Changing a minibinder against a bacterial FeoA domain protein

The target is a FeoA domain protein from bacteria, with the sequence: MANNISLSTLHAGEKGTVVSISQDSRLRRRFFDLGIIPGTVIECIQQSALGDPTAYLIREAVIAIRSEDADCIQVDLV

The starting binder is: MIKKLRFIYLDGDGDSILKVSEKKKSKNTKFTFTFTDKDDNTFEYTVEVKNPESVEIEKDPDGWEIVIYDEDEDDDD

Every structure and outcome described here is a computational prediction, and none has been measured.

Q: How does the starting binder respond to L to Y at position 10 and D to G at position 60?

A: Predicted affinity decreases sharply, so the start remains the working design. Binder L10 lies against target L27, F31, L34 and I63. Y10 keeps its backbone hydrogen bond to target A64 but trades F31 and I63 for R30 and I65, perhaps fitting this hydrophobic patch poorly. G60 also forfeits a salt bridge to target R30.

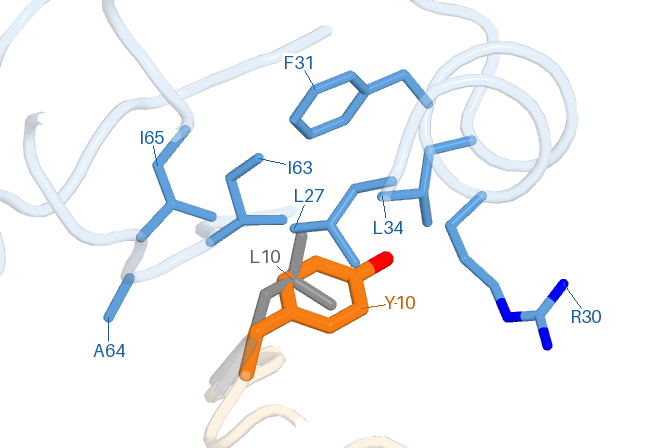
L to Y at position 10 (old side chain gray, new orange) among target residues in blue, including L27, F31, L34 and I63. Only one of the repeated predictions is pictured each time, with dashes for its possible hydrogen bonds; the text follows the consensus of the predictions, so the two can differ.

Q: What follows from F to W at position 7, Y to W at position 9, N to E at position 41 and F to K at position 43?

A: The variant is far inferior by the score. It has no reliable placement on the target, so its contacts are unknown. Binder F7, Y9 and F43 originally cover target V62, A64 and P53. Bulkier rings or a charged lysine may suit that nonpolar surface badly.

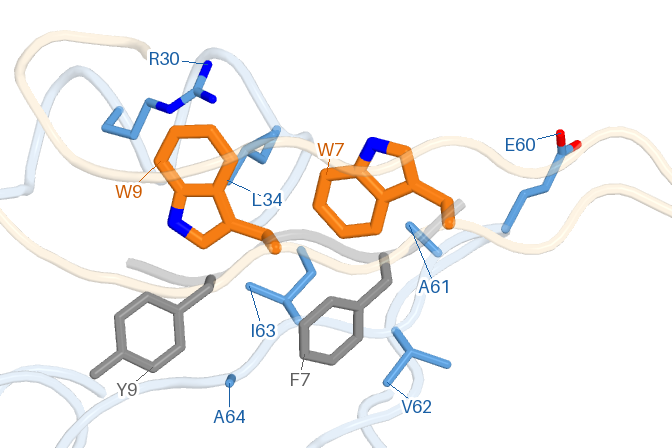
F to W at position 7 and Y to W at position 9, overlaid on the earlier pose near target V62, I63 and A64.

Q: What about F to L at position 43 and Y to L at position 45?

A: The predicted effect is negative. Binder L43 retains target P53 but loses S48 and A64, while L45 lets go of target V62. Leucine probably lacks the reach of the rings, and a new salt bridge from binder D13 to target R26 does not compensate.

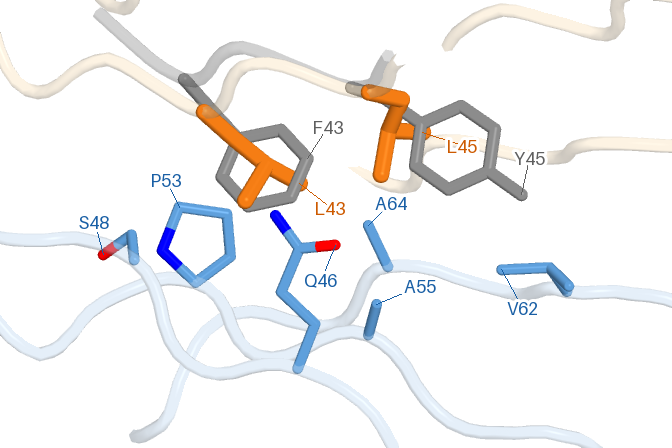
F to L at position 43 and Y to L at position 45, with target S48, P53, V62 and A64.

Q: How does a variant fare with F to L at position 7, G to P at position 12, N to E at position 28 and E to I at position 44?

A: It comes out ahead in the prediction and becomes the working design. Binder P12 rests against target R26 and L27, which glycine only grazed, and may stiffen its loop. L7 keeps target V62 but not A64, I44 only brushes target Q46, and E28 makes no lasting contact.

Elsewhere, binder L10 gains target I65, F43 exchanges target S48 for A55, and D13 pairs with target R26, while D62 loses its salt bridge to target R30. No single change can be credited.

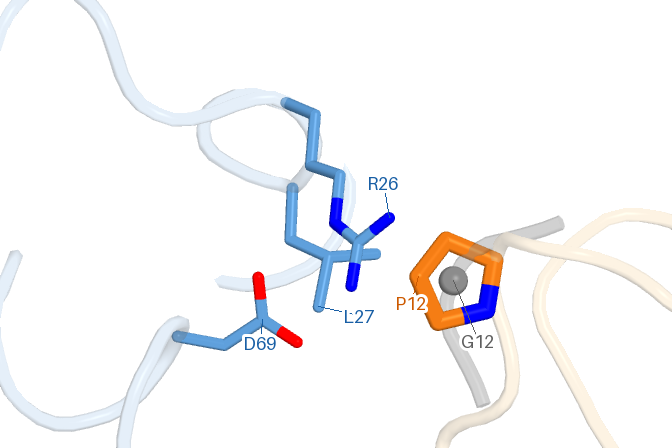
G to P at position 12, beside target R26, L27 and D69.

Q: What happens with I to L at position 8, D to L at position 11 and D to K at position 62?

A: The variant falls far behind in the prediction. Binder L8 preserves the backbone hydrogen bonds to target V62 and A64, but L11 cannot form aspartate's salt bridge to target R66. K62 loses the packing against target L27 and R30 and brings positive charge near target arginines, a likely penalty.

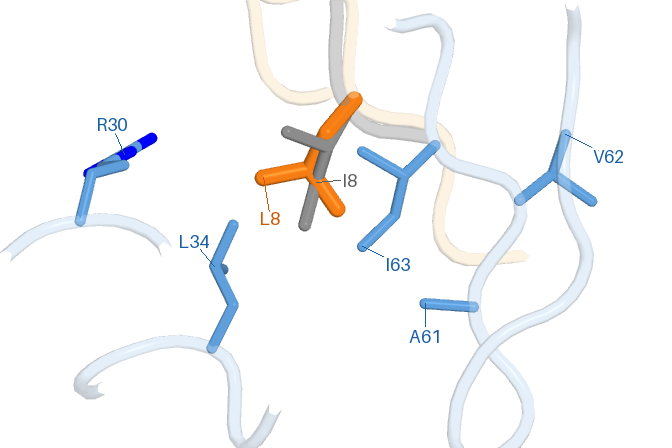
I to L at position 8, with target L34, V62 and I63.

Q: What is the effect of L to Q at position 7, I to P at position 44 and D to N at position 62?

A: The predicted effect is strongly negative. Binder Q7 still meets target V62, P44 makes a backbone hydrogen bond to target Q46, and N62 keeps target R30 but loses L27. These modest shifts hardly explain the drop, though proline may strain its strand and asparagine removes a negative charge beside R30.

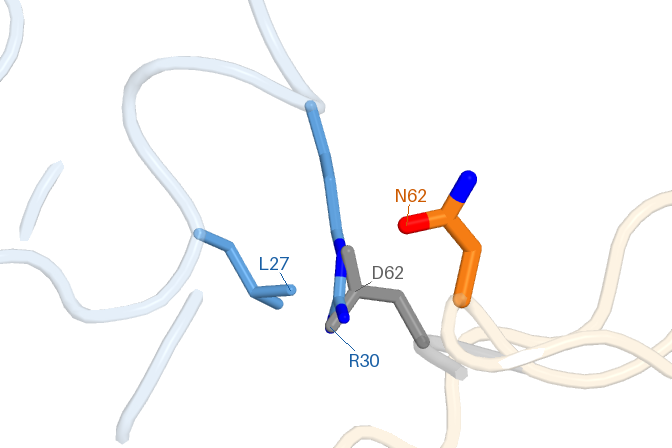
D to N at position 62, near target L27 and R30.

Q: What comes of D to N at position 39, V to L at position 55, V to T at position 67 and E to D at position 73?

A: Predicted affinity is essentially unchanged, and the working design stays. None of these binder positions has a lasting contact with the target before or after, which fits the neutral result.

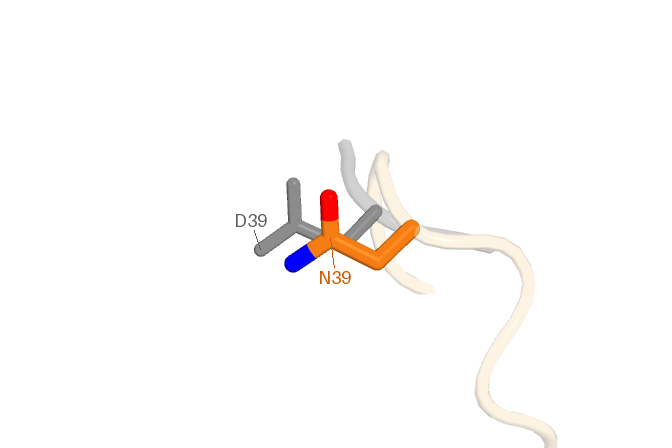
D to N at position 39, with no target residue close enough to show.

Q: How do F to Y at position 31 and T to I at position 42 affect the design?

A: The variant is superior by the score, and both changes carry forward. Binder Y31 stays off the interface and I42 only skims target S48, so the contacts leave the gain unexplained. Isoleucine suits strands and might steady the one bearing binder F43.

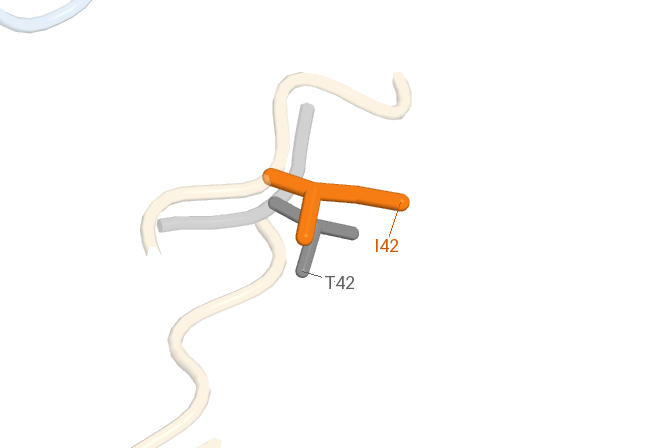
T to I at position 42, with no target residue near enough to be drawn.

Q: What results from K to P at position 4 and E to D at position 65?

A: Predicted affinity decreases. Binder position 4 has no lasting target contact either way, and D65, like E65, only grazes target R30. Binder R6 now sits near that arginine, a possible repulsion. Proline, lacking a backbone NH, may also disturb the first strand.

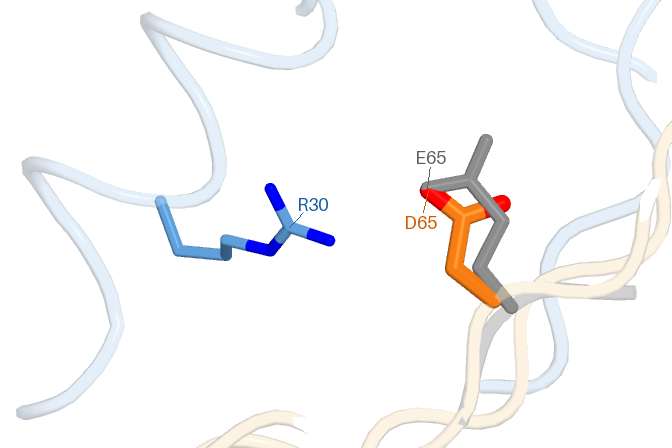
E to D at position 65, beside target R30.

Q: How does the binder take L to Y at position 10 with F to V at position 43?

A: It is greatly inferior by the score, and no dependable complex is predicted. Binder L10 had covered the hydrophobic patch around target F31, and F43 had spanned target P53, A55 and A64. Tyrosine may be too large and polar for the first site, and valine too short for the second.

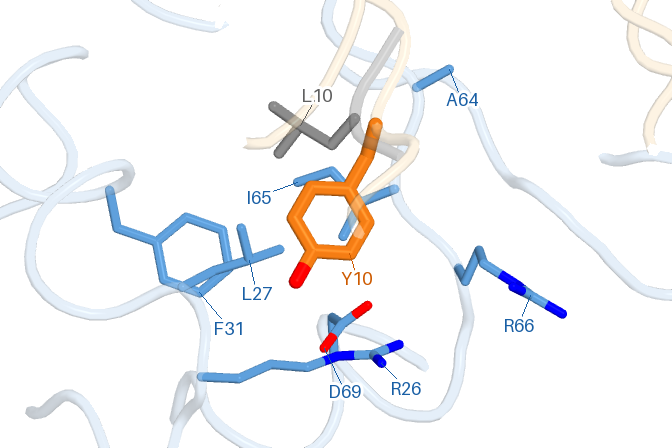
L to Y at position 10, superimposed on the earlier pose near target L27, F31 and I65.

Q: What about I to W at position 8, Y to F at position 9, P to W at position 12 and Y to L at position 45?

A: The predicted effect is heavily negative, and the binding position becomes uncertain. Tryptophans could crowd the strand pairing at binder position 8 and the loop against target R26 and L27. L45 also removes the ring that lay on target V62.

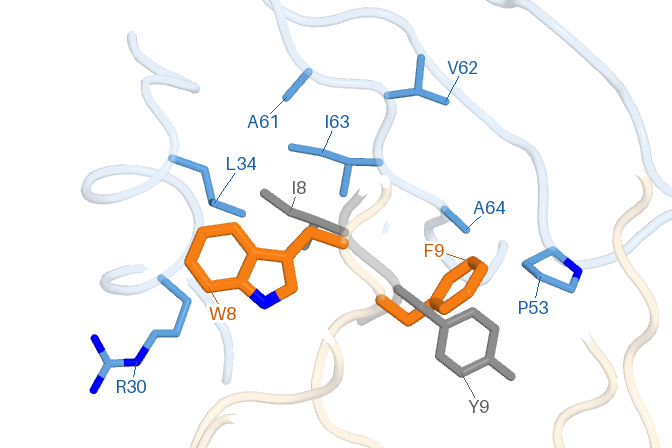
I to W at position 8 and Y to F at position 9, with target L34, P53, I63 and A64.

Q: What follows from M to S at position 1, S to K at position 54 and E to D at position 65?

A: Predicted affinity increases, making this the working design. The contacts offer no explanation: binder S1 and K54 do not engage the target, and D65 only brushes target R30. Binder R6 again approaches R30, so that proximity is tolerable, and P4 becomes the likelier cause of the loss when it accompanied D65.

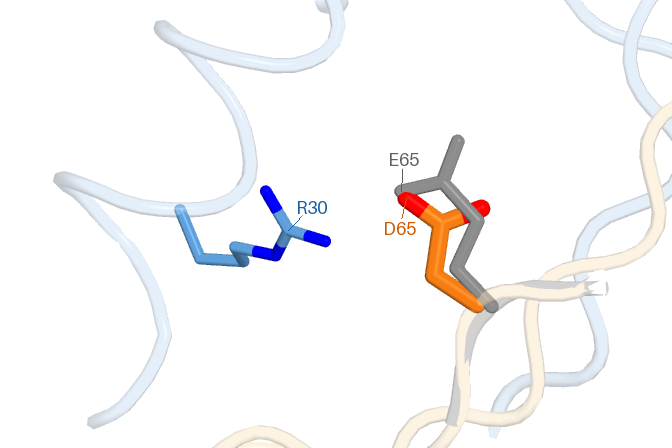
E to D at position 65, shown with target R30.

Q: How does a variant with D to S at position 15 and Y to V at position 45 compare?

A: It comes out behind in the prediction. Binder S15 loses aspartate's salt bridge to target R66, and V45, like leucine before it, no longer reaches target V62. The backbone hydrogen bond from binder I44 to target Q46 also disappears.

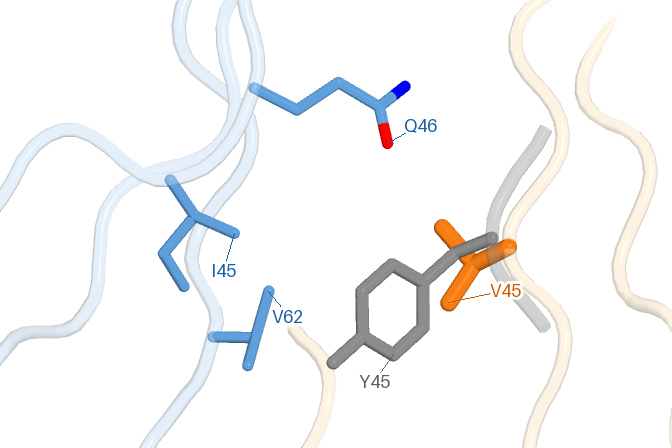
Y to V at position 45, near target I45, Q46 and V62.

Q: What happens with K to P at position 4, D to E at position 13 and N to I at position 41?

A: The variant is inferior by the score. Binder D13 pairs with target R26 and R66, whereas the longer E13 keeps only R26, and binder D15 loses R66 too. I41 gives up light contact with target L50 and D52. P4 now touches target V62, apparently without making up the difference.

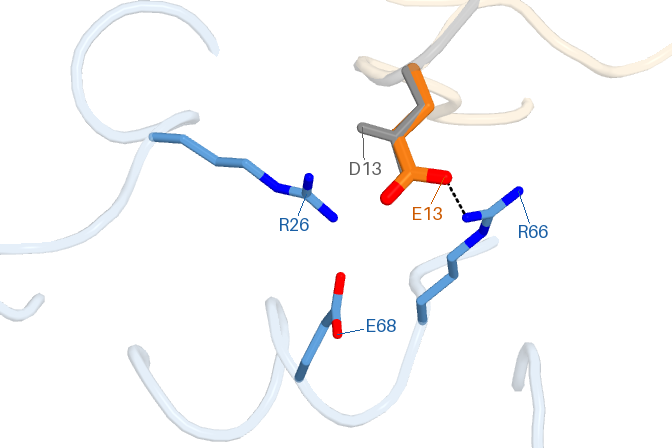
D to E at position 13, with target R26, R66 and E68.

Q: What do Y to F at position 9 and I to Q at position 42 do?

A: Their predicted effect is negative. Binder F9 sits more firmly on target A64, and Q42 still skims target S48, but binder D11, D13 and D15 all lose their salt bridges to target R66. Y9 had lightly touched that arginine, so its hydroxyl may help position it.

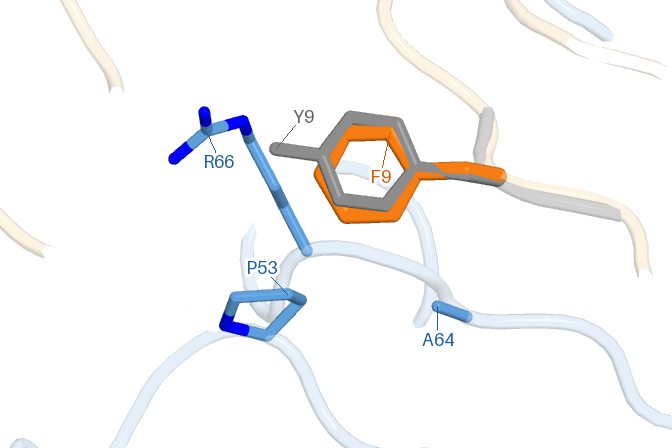
Y to F at position 9, beside target P53, A64 and R66.

Q: What is the result of P to R at position 12 and F to N at position 43?

A: Predicted affinity drops steeply. Binder R12 gives up proline's packing on target R26 and L27, pairing with target E68 but approaching the like-charged R66. Small, polar N43 keeps only target P53. Binder D11 also loses target R66, and L10 loses target I65.

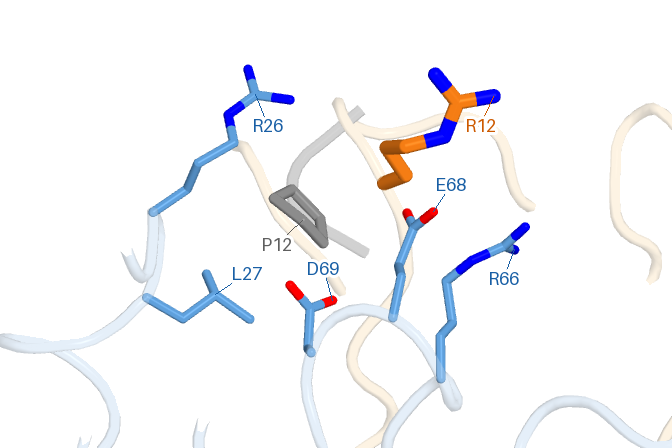
P to R at position 12, among target R26, L27, R66 and E68.

Q: How does the design respond to Y to W at position 9, P to I at position 12, I to L at position 44 and D to E at position 65?

A: It ends up far behind in the prediction. Binder W9 lies on target P53 and A64, and the other changed positions keep their contacts. However, binder L10 loses target I65 and D11 loses target R66, although D62 regains its bridge to target R30. Both losses also accompanied R12, suggesting that proline holds this loop in a useful shape.

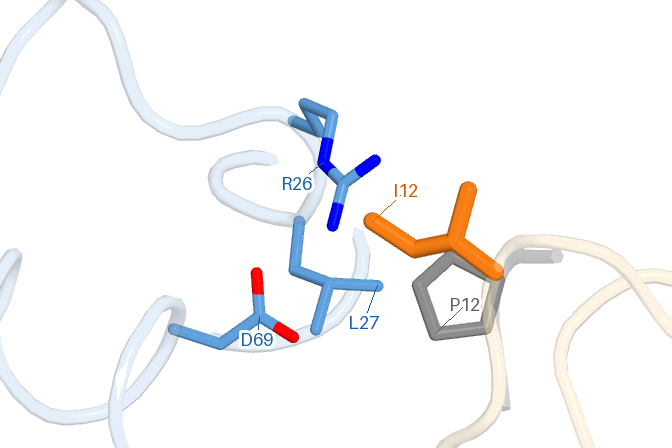
P to I at position 12, beside target R26, L27 and D69.

The best design overall is far superior to the start by the score and has a confidently predicted interface. It carries binder S1, L7, P12, E28, Y31, I42, I44, K54 and D65: SIKKLRLIYLDPDGDSILKVSEKKKSKETKYTFTFTDKDDNIFIYTVEVKNPEKVEIEKDPDGWDIVIYDEDEDDDD

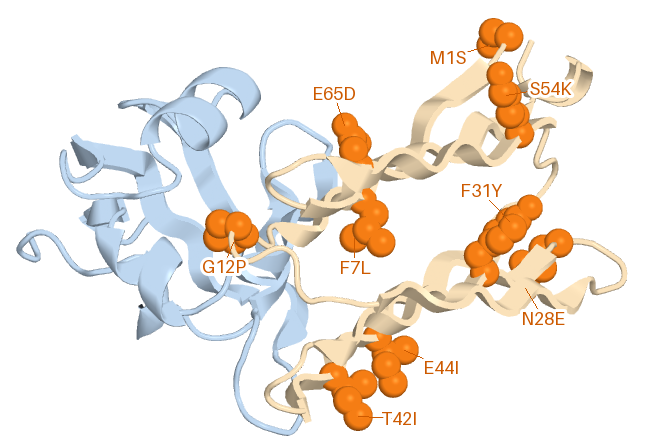
The final complex, with the target pale blue, the binder pale orange and side chains that differ from the start as orange spheres.

The predictions favor a binder whose first strand pairs with the target backbone at V62 and A64 through positions 6, 8 and 10. Compact hydrophobic side chains suit this strand: L7 on target V62, I8 on I63, and L10 in the patch formed by L27, F31, L34, I63 and I65. Aromatic rings are preferred on the binder's fourth strand, with F43 over target P53, A55 and A64, and Y45 on V62.

They also favor tyrosine at binder position 9, proline at 12 against target R26 and L27, and acidic side chains facing the target's arginines. Binder D11, D13, D15 and D37 pair with R66, D13 also with R26, and D60 with R30.

Because changes always came in groups, individual effects remain inferences. The pattern argues against large rings at binder positions 7, 8 and 10, tryptophan at 9, smaller or charged side chains at 43 and 45, proline at 4, replacing P12, and removing negative charge near target R30 or R66.